The target is a Dabb family protein from Bacteroidota, and the binder is a nanobody, a single-domain antibody fragment. Residues are numbered sequentially along each chain as shown.

Target sequence: MVIFNLPYQEGSVEARTFLEDGTRILTAIPVVRNFQAFKQVSKKNDFQYGFSMVFANQDDYDIYNQHPDHVAFVQERWLKEVTDFLEIDLNRHH

Starting binder sequence: EVQLVESGGGVVQPGGSLRLSCVASRIGYRLGEIAWYRQTPGNQRDWLATINTAGLTAYADSVKGRFTVSRDNAKNTVYLQMNSLRPEDTALYYCRDKDSGYWGQGTLVTVSS

The two are predicted to dock like this:
């Protein structure tokens, strides 16, 4: 899971386009499960949005991370548009 | 308690080159996704370039082809190579760790004849 900020006003076409493009591109990657895009609503932090996804294991995460479509999204969109973020990666607790 | 530290700023002539460095103040802190910004007095910080931990890069149109961001993960250091410097490149240069939101203090670059 990642929570992040964009440099656009909330509700702008640019913000909506980023979220829609991220959803479309990343959901299409086969190892990605249960992709969701969110508005972050907790008052305990200053992040605006979130992406959530699930992987079967670490190997599937590594496939995603190196996947050409993920790499292209990172280089063409994420590195240019996201101003700050926090990544939270969780395993089930026994 | 972690600060990023920029270095390598100075005064150069137009057409000159400088290499900036970005390191963490705490030993053991691993630099994440690093972005370079610059700021002139009275203006917002302008994004210049970003490099992630895997070495993927992106550049603002204003510096593409003249500036190169790179990293050496073994040294836990990010660099900004600035070539073909112009007077309009005169600014305070910052690095930021986008994973944590930490900023550096800035290093001054002055391009004047």
């Amino acid at each position: 899971m990642v929570i992040f900020n964009l440099p656009y006003q909330e509700g702008s076409v640019e913000a909506r386009t980023f979220l829609e493009d991220g959803t479309r591109i990343l959901t299409a990657i086969p190892v990605v499960r249960n992709f969701q895009a969110f508005k972050q609503v907790s008052k305990k932090n200053d992040f605006q949005y979130g992406f959530s996804m699930v992987f079967a294991n670490q190997d599937d995460y590594d496939i995603y991370n190196q996947h050409p479509d993920h790499v292209a999204f990172v280089q063409e969109r994420w590195l240019k548009e996201v101003t700050d973020f926090l990544e939270i990666d969780l395993n089930r607790h026994h | 308690e972690v600060q990023l530290v920029e270095s390598g700023g100075g005064v150069v002539q137009p057409g000159g080159s400088l290499r900036l460095s970005c390191v963490a103040s705490r030993i053991g802190y691993r630099l994440g996704e690093i972005a370079w910004y610059r700021q002139t007095p009275g203006n917002q910080r302008d994004w210049l370039a970003t490099i992630n931990t895997a070495g993927l890069t992106a550049y603002a149109d204003s510096v593409k082809g003249r500036f190169t961001v790179s990293r050496d993960n073994a040294k836990n250091t990010v660099y900004l190579q600035m070539n073909s410097l112009r007077p309009e490149d005169t600014a305070l240069y910052y690095c930021r760790d986008k994973d944590s939101g930490y900023w550096g203090q800035g290093t001054l670059v002055t391009v004047s004849s």

Every gain, loss or tie described below is a computational estimate, as are the structures themselves; nothing here has been measured.

## Mutant 1: Leu56→Val

This mutation shortens a greasy side chain in CDR2, the binder's second variable loop. The current lead is the starting design. Leu56→Val likely makes the binder, relative to that lead, a looser binder.

The contacts cannot say why. Neither the starting design nor the mutant settles into a modelled complex that can be trusted, so no partner on the target can be assigned to residue 56. The exchange itself is mild: valine is as nonpolar as leucine, only smaller. The starting design remains the lead.

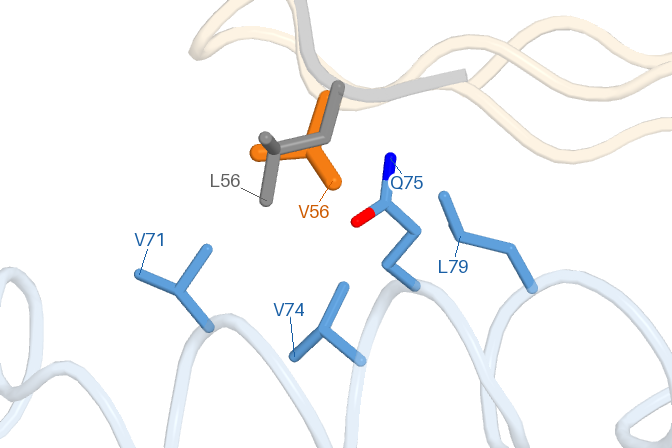
Close-up of Leu56→Val, with the old side chain in gray, the new one in orange and target residues Val71, Val74, Gln75 and Leu79 in blue. Here and below, any dashes link polar atoms that lie close in one sampled model; some don't hold up in repeat predictions, and the text doesn't count them.

## Mutant 2: Lys98→Val

Residue 98 lies in CDR3, the third variable loop. The mutation trades a long, positively charged side chain for a short, nonpolar one. The Lys98→Val variant binds the target worse, probably.

Again there is no dependable pose before or after the change, so the contacts offer no explanation. What is certain is what the binder gives up: a positive charge, and a side chain able to form hydrogen bonds. Whether either was in use here cannot be read from these models. The starting design stays in the lead.

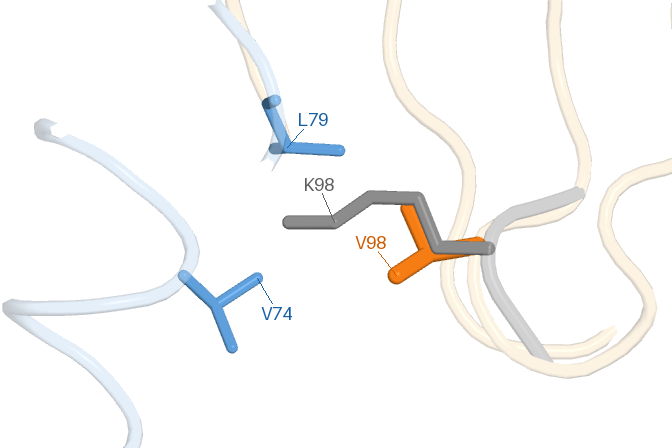
Close-up of Lys98→Val, with the old binder laid onto the new pose and target residues Val74 and Leu79 drawn.

## Mutant 3: Glu33→Asn

Glu33 belongs to CDR1, the first variable loop. Asparagine is also polar, but it is shorter and carries no charge. Glu33→Asn is likely a setback.

The predicted loss comes without a structural account, since neither version is placed on the target with any certainty. The mutation changes length and charge together, so even a clear pose would leave two possible causes. The lead is unchanged.

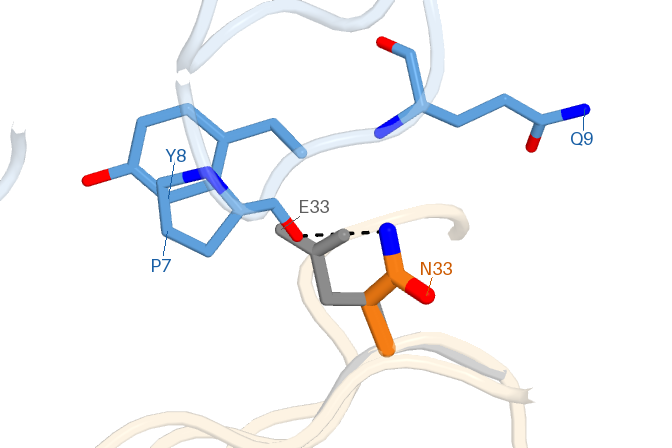
Close-up of Glu33→Asn, with the old binder laid onto the new pose and target residues Pro7, Tyr8 and Gln9 drawn.

## Mutant 4: Asn52→Val

This mutation, in CDR2, replaces a polar side chain with a nonpolar one that cannot form hydrogen bonds. Asn52→Val is a predicted loss for binding.

Nothing in the contacts accounts for it, because the modelled position of the binder is unreliable on both sides of the comparison. A nonpolar side chain helps an interface only when it finds a nonpolar surface to cover, and no such surface can be identified for Val52. The starting design is kept.

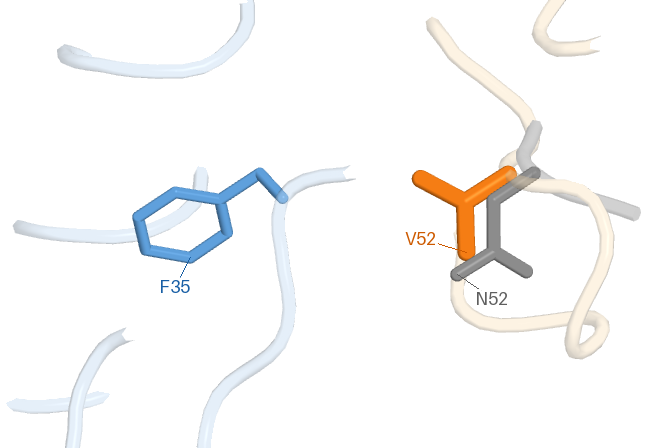
Close-up of Asn52→Val, with the old binder laid onto the new pose and target residue Phe35 drawn.

## Mutant 5: Leu56→Arg

Position 56 in CDR2 now receives a long, positively charged side chain in place of leucine. Relative to the current lead, Leu56→Arg likely makes a looser binder.

No trustworthy contact is available for either residue, so the reason stays open. Still, two quite different replacements at this position, a smaller nonpolar residue and a larger charged one, are both predicted to fall short of leucine. The starting design is still the one to beat.

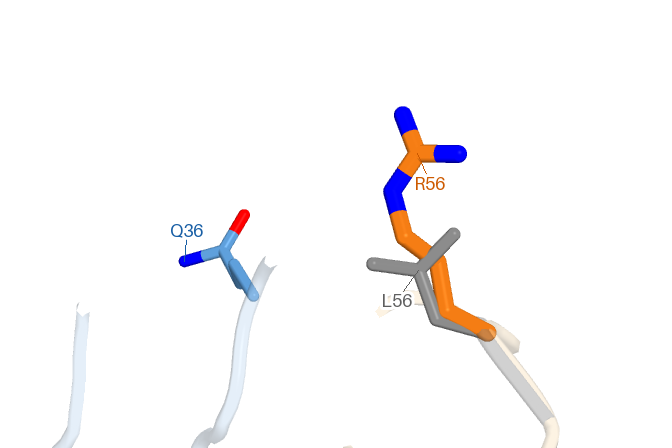
Close-up of Leu56→Arg, with the old binder laid onto the new pose and target residue Gln36 drawn.

## Mutant 6: Asp99→Leu

In CDR3, a negatively charged side chain gives way to a nonpolar one. The Asp99→Leu variant binds the target far better, probably.

The starting design had no dependable pose, so the role of Asp99 is unknown. In the mutant, Leu99 rests against the target's Phe85, a residue in a strand. A likely reason for the gain is polarity: leucine is at home beside an aromatic, nonpolar side chain, whereas a charged aspartate is not. Leu99 is carried forward, and this mutant becomes the current lead.

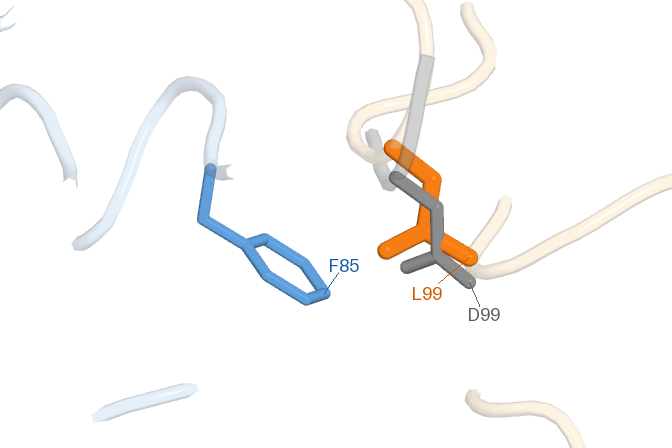
Close-up of Asp99→Leu, with target residue Phe85 drawn.

## Mutant 7: Glu33→Tyr

Residue 33 in CDR1 changes from a charged side chain to a bulky aromatic one. Glu33→Tyr is likely a severe setback.

In the current lead, Glu33 lies against the target's Leu79, in a helix, and Phe85. With tyrosine, the model no longer gives a reliable pose, and those contacts cannot be counted on. Both replacements tried here, Asn and Tyr, remove the negative charge, so that charge may matter, although the contacts show no charged partner for it. Glu33 stays in the lead.

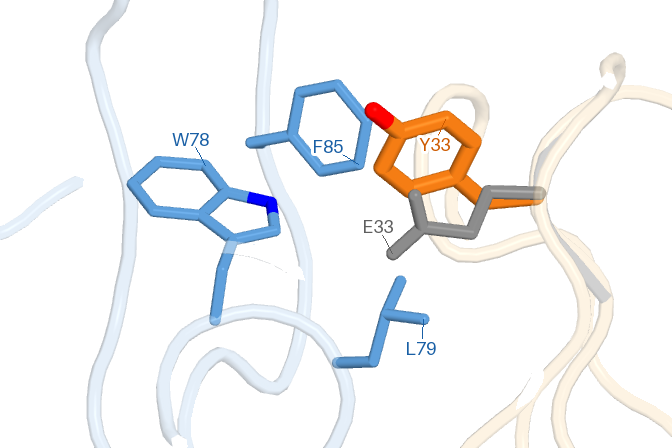
Close-up of Glu33→Tyr, with the variant laid onto the earlier design's pose and target residues Trp78, Leu79 and Phe85 drawn.

## Mutant 8: Leu56→Phe

This CDR2 mutation keeps the side chain nonpolar but makes it larger and aromatic. Leu56→Phe is, by prediction, a large loss for binding.

Leu56 sits against the target's helical Val71. Phe56 keeps that contact and adds Gln75, so the local picture looks no poorer. The loss appears next door: the backbone of Thr57 no longer hydrogen-bonds to Gln75. The larger ring may crowd this edge of the interface, which would make extra contact a poor bargain. The lead keeps Leu56.

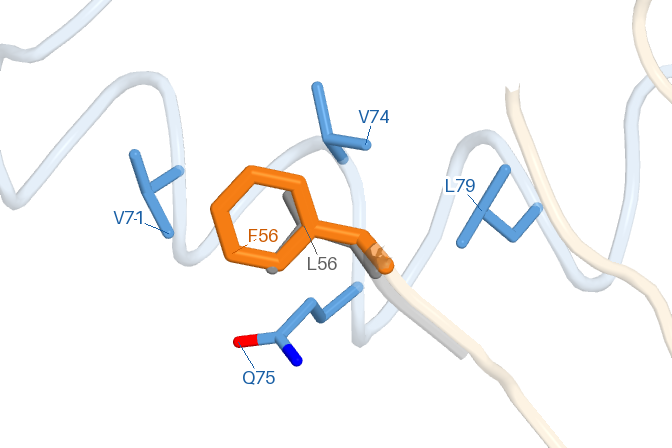
Close-up of Leu56→Phe, with target residues Val71, Val74, Gln75 and Leu79 drawn.

## Mutant 9: Leu56→Thr

Here the same CDR2 leucine is replaced by a shorter, partly polar residue. Leu56→Thr likely makes the binder, relative to the current lead, a much looser binder.

The lead's contact between Leu56 and the target's Val71 is nonpolar on both sides. The threonine mutant has no dependable pose in which that contact survives. Threonine offers less nonpolar surface than leucine, which probably suits a valine neighbor less well. Leu56 is retained once more.

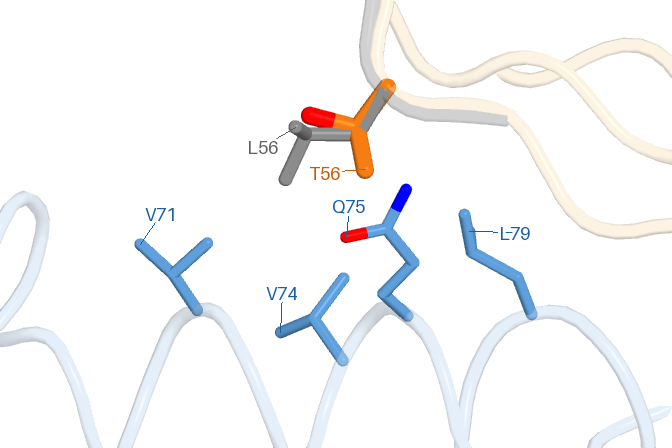
Close-up of Leu56→Thr, with the variant laid onto the earlier design's pose and target residues Val71, Val74, Gln75 and Leu79 drawn.

## Mutant 10: Lys98→Met

Methionine is a long side chain like lysine, but it has no charge. The Lys98→Met variant, in CDR3, binds the target much worse, probably.

In the current lead, Lys98 does several jobs. Its side chain hydrogen-bonds to the backbone of the target's Leu79 and Val82 and lies along Val82, Thr83 and Phe85, while its own backbone bonds to that of Phe85. With methionine, no reliable pose remains. Methionine can cover nonpolar surface but cannot replace lysine's side-chain hydrogen bonds, which is a likely reason for the loss. Lys98 stays.

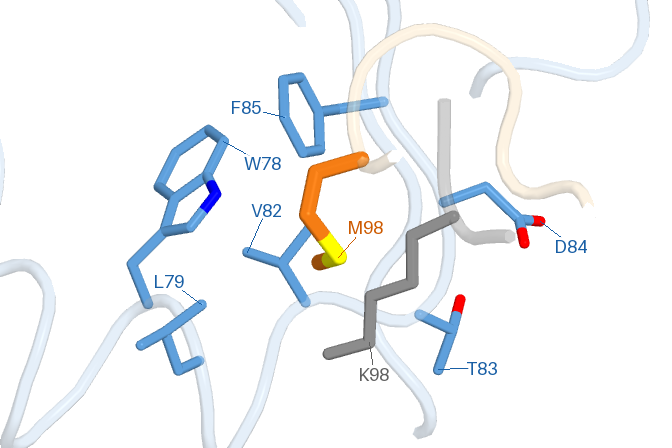
Close-up of Lys98→Met, with target residues Trp78, Leu79, Val82, Thr83, Asp84 and Phe85 drawn.

## Mutant 11: Ala58→Asp

A small, nonpolar CDR2 residue becomes a larger, negatively charged one. Ala58→Asp is likely a serious setback.

Ala58 fits against the target's Leu79 and Lys80. On charge alone, an aspartate near Lys80 might look attractive, but the mutant loses its dependable pose and shows no such pairing. The likelier influence is the added size and polarity beside Leu79. A nearby opposite charge is not enough to make a mutation favorable. The lead keeps Ala58.

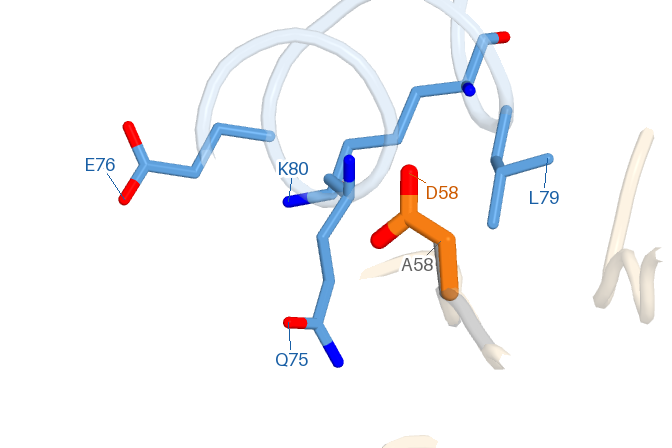
Close-up of Ala58→Asp, with the variant laid onto the earlier design's pose and target residues Gln75, Glu76, Leu79 and Lys80 drawn.

## Mutant 12: Lys98→Val

This mutation has been seen before, on the starting design. Now it is made in the lead that carries Leu99. Lys98→Val is a predicted loss for binding, and a large one.

This time the old contacts are visible: side-chain hydrogen bonds to the backbone of Leu79 and Val82, contact with Val82, Thr83 and Phe85, and a backbone pairing with Phe85. None can be relied on in the mutant, whose pose is uncertain. Valine, like methionine, lacks a side chain that can hydrogen-bond, and it is also shorter than lysine. Lys98 remains.

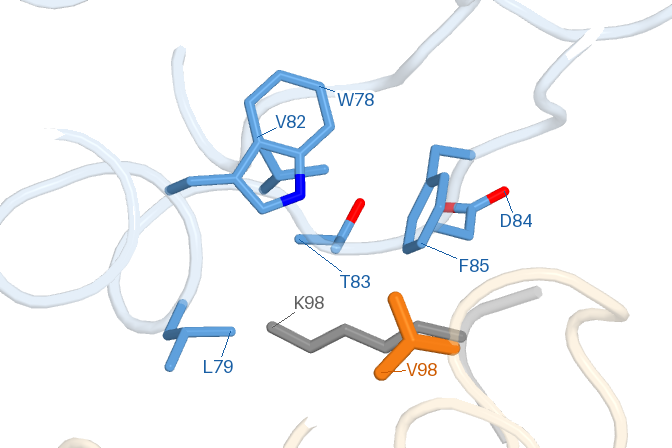
Close-up of Lys98→Val, with the variant laid onto the earlier design's pose and target residues Trp78, Leu79, Val82, Thr83, Asp84 and Phe85 drawn.

## Mutant 13: Ser100→Gly

In CDR3, serine's small polar side chain is removed altogether. Ser100→Gly likely makes the binder, relative to the current lead, a tighter binder.

Ser100 has no lasting contact with the target. Gly100 gains a hydrogen bond between its backbone and that of Phe85, beside the contact Leu99 already makes. Glycine is the smallest and most flexible residue, which may let the loop settle more easily against the strand. Gly100 joins Leu99 in the new current lead.

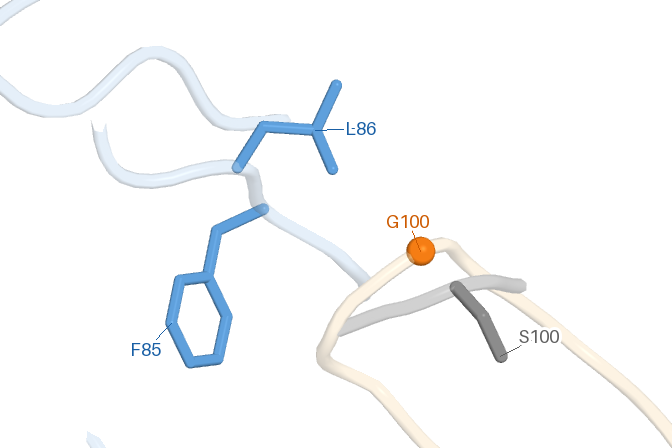
Close-up of Ser100→Gly, with target residues Phe85 and Leu86 drawn.

## Mutant 14: Arg96→Ala

This CDR3 mutation cuts a long, positively charged side chain down to a single methyl group. The Arg96→Ala variant binds the target far worse, probably.

Arg96 forms a salt bridge with the target's Asp84, lies against it, and uses its side chain to hydrogen-bond to the backbone of Thr83. Ala96 keeps no lasting contact. The whole binder also shifts, and Leu56 loses its contact with Val74. Losing the positive charge opposite Asp84 is a probable cause, though the shift means that more than one contact is at stake. Arg96 stays in the lead.

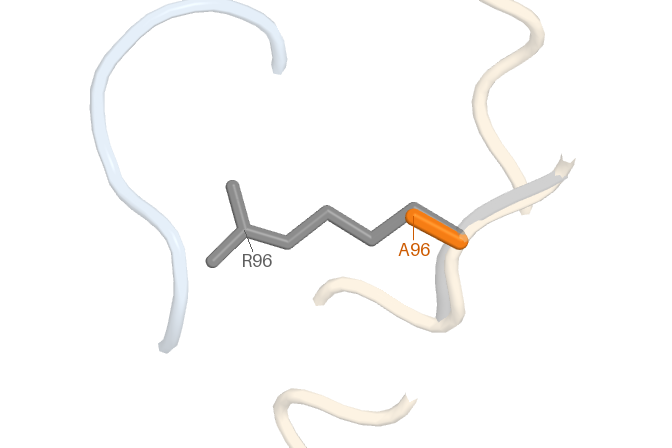
Close-up of Arg96→Ala, with the old binder laid onto the new pose and no target residue close enough to be drawn.

## Mutant 15: Gly32→Asp

In CDR1, a residue without a side chain gains a negatively charged one. Gly32→Asp is likely an improvement.

Gly32 makes no steady contact, and Asp32 only grazes the target's Phe85. Elsewhere, Leu99 extends its contact to Leu86, while the binder's Lys64 comes near Lys80, a pairing of two positive charges that should not help. These small changes do not clearly explain the predicted gain. Asp32 is carried forward with Leu99 and Gly100 as the current lead.

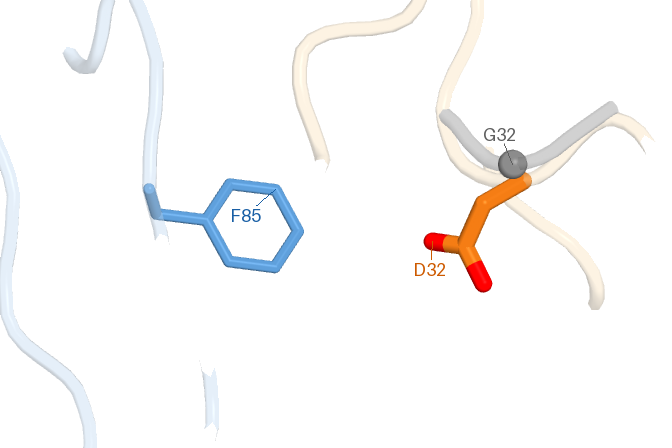
Close-up of Gly32→Asp, with target residue Phe85 drawn.

## Mutant 16: Ala58→Arg

Position 58 in CDR2 is tested again, now with a long, positively charged side chain. Ala58→Arg is, by prediction, a heavy loss for binding.

Ala58 still sits against the target's Leu79 and Lys80, and the arginine mutant has no reliable pose. Arginine would bring a positive charge toward Lys80, yet the negatively charged aspartate also fared badly here. What the two share is greater size and a charge, so the site probably favors a small, uncharged residue. Ala58 is kept.

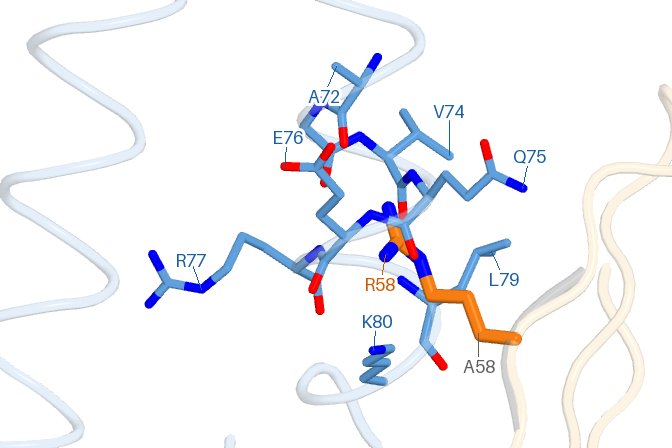
Close-up of Ala58→Arg, with the variant laid onto the earlier design's pose and target residues Ala72, Phe73, Val74, Gln75, Glu76, Arg77, Leu79 and Lys80 drawn.

## Mutant 17: Gly101→Gln

This mutation puts a sizeable polar side chain on a CDR3 glycine. Gly101→Gln likely makes the binder, relative to the current lead, a much looser binder.

Gly101 has only a faint contact with the target's Asp84, so little direct binding is at risk. Even so, the mutant has no dependable pose. The added bulk may not be tolerated where glycine had no side chain at all. A residue with few contacts can still matter for the room it leaves. Gly101 remains.

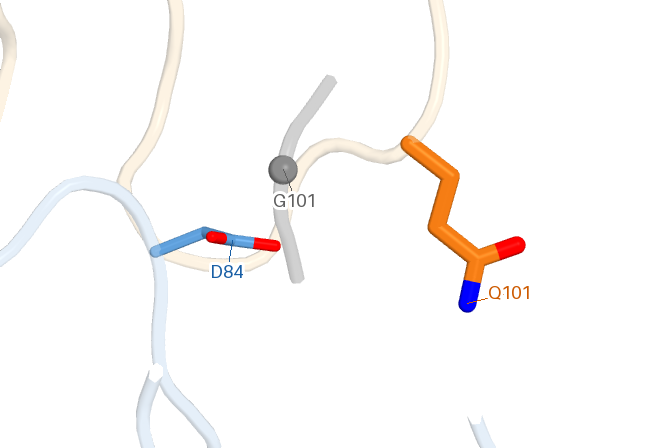
Close-up of Gly101→Gln, with the variant laid onto the earlier design's pose and target residue Asp84 drawn.

## Mutant 18: Leu99→Phe

One nonpolar CDR3 side chain replaces another, this time larger and aromatic. The Leu99→Phe variant binds the target about equally, probably.

Leu99 rests against the target's Phe85 and Leu86. Phe99 keeps both and also reaches Glu87. The preserved nonpolar contact fits the predicted tie, and the extra neighbor brings no visible benefit, perhaps because a charged glutamate offers little to an aromatic ring. With no gain to justify a change, the lead keeps Leu99.

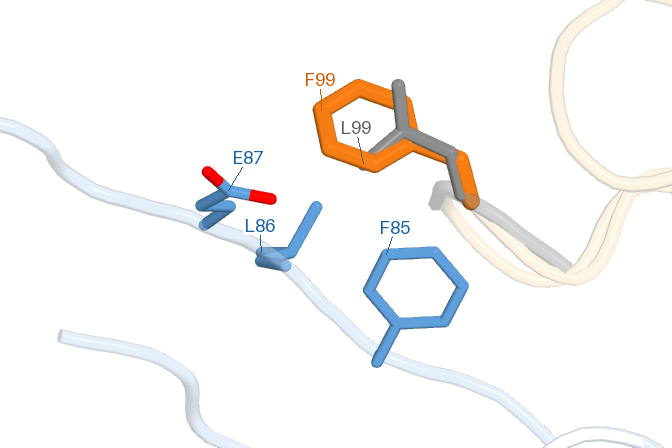
Close-up of Leu99→Phe, with target residues Phe85, Leu86 and Glu87 drawn.

## Mutant 19: Gly100→Ser

This mutation restores the original CDR3 serine in a binder that now also carries Asp32. Gly100→Ser is likely a setback.

The backbone hydrogen bond to Phe85 is present with either residue, so here it does not depend on glycine. The visible difference lies with the neighbor: Lys98 loses its contact with Val82. Serine's added side chain may disturb the loop slightly. The result agrees with the earlier exchange in the opposite direction, and Gly100 is retained.

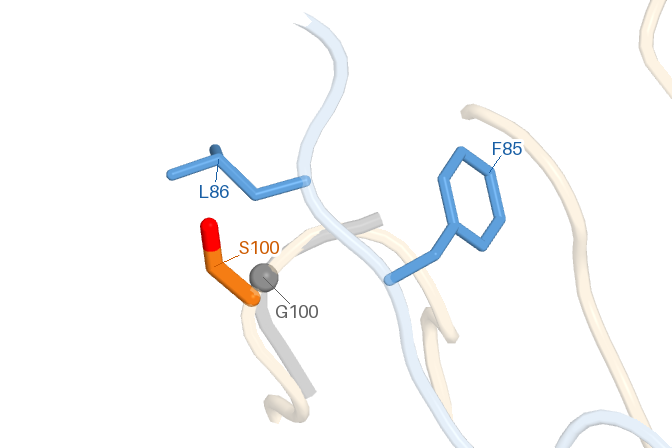
Close-up of Gly100→Ser, with target residues Phe85 and Leu86 drawn.

## The final design

The best design overall is the lead that first appeared with Gly32→Asp. It differs from the starting binder by Gly32→Asp/Asp99→Leu/Ser100→Gly and is predicted to bind far better, now with a confidently modelled interface.

Final binder sequence: EVQLVESGGGVVQPGGSLRLSCVASRIGYRLDEIAWYRQTPGNQRDWLATINTAGLTAYADSVKGRFTVSRDNAKNTVYLQMNSLRPEDTALYYCRDKLGGYWGQGTLVTVSS

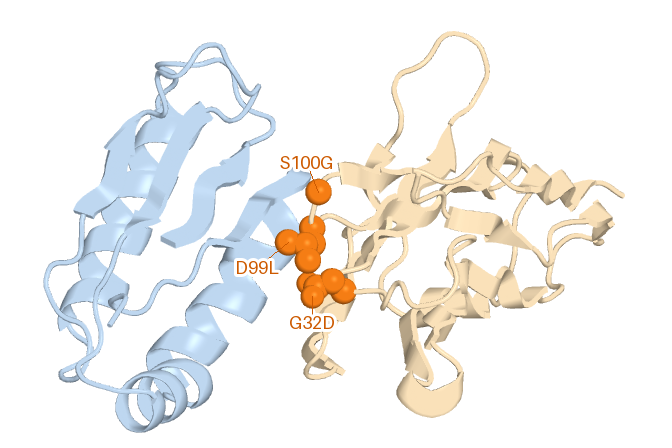
The whole final complex, with the target in pale blue, the binder in pale orange and the side chains that differ from the start shown as orange spheres.

## What this target wants from a binder

The modelled site combines a helix, from Val71 to Lys80, with the neighboring strand, from Thr83 to Glu87. CDR3 carries much of the interface. The predictions favor a nonpolar side chain at position 99, against Phe85 and Leu86; leucine and phenylalanine do about equally well, and the original aspartate does far worse. They favor lysine at 98, where hydrogen bonds to the target's backbone accompany nonpolar contact and neither valine nor methionine suffices. They also favor a positive charge at 96, opposite Asp84, though only alanine was tried in its place.

CDR2 covers the helix. Leucine at 56 suits Val71 and Val74 better than valine, threonine, phenylalanine or arginine, so both size and polarity seem to matter. Position 58 calls for something small and uncharged beside Leu79 and Lys80. Asn52 and Thr50 also meet Leu79; valine at 52 is predicted to be worse, but that comparison lacked a dependable pose, and Thr50 was never varied.

In CDR1, Glu33 is preferred over asparagine and tyrosine, and Asp32 over glycine, though the contacts explain neither preference well. Glycine is favored at 100 over serine and at 101 over glutamine.

The predictions therefore advise against burying a charge beside Phe85, adding bulk at 58 or 101, or removing the polar, charged ends of Lys98 and Arg96. They also warn that extra contact alone is a poor guide: phenylalanine at 56 gains a neighbor and still loses.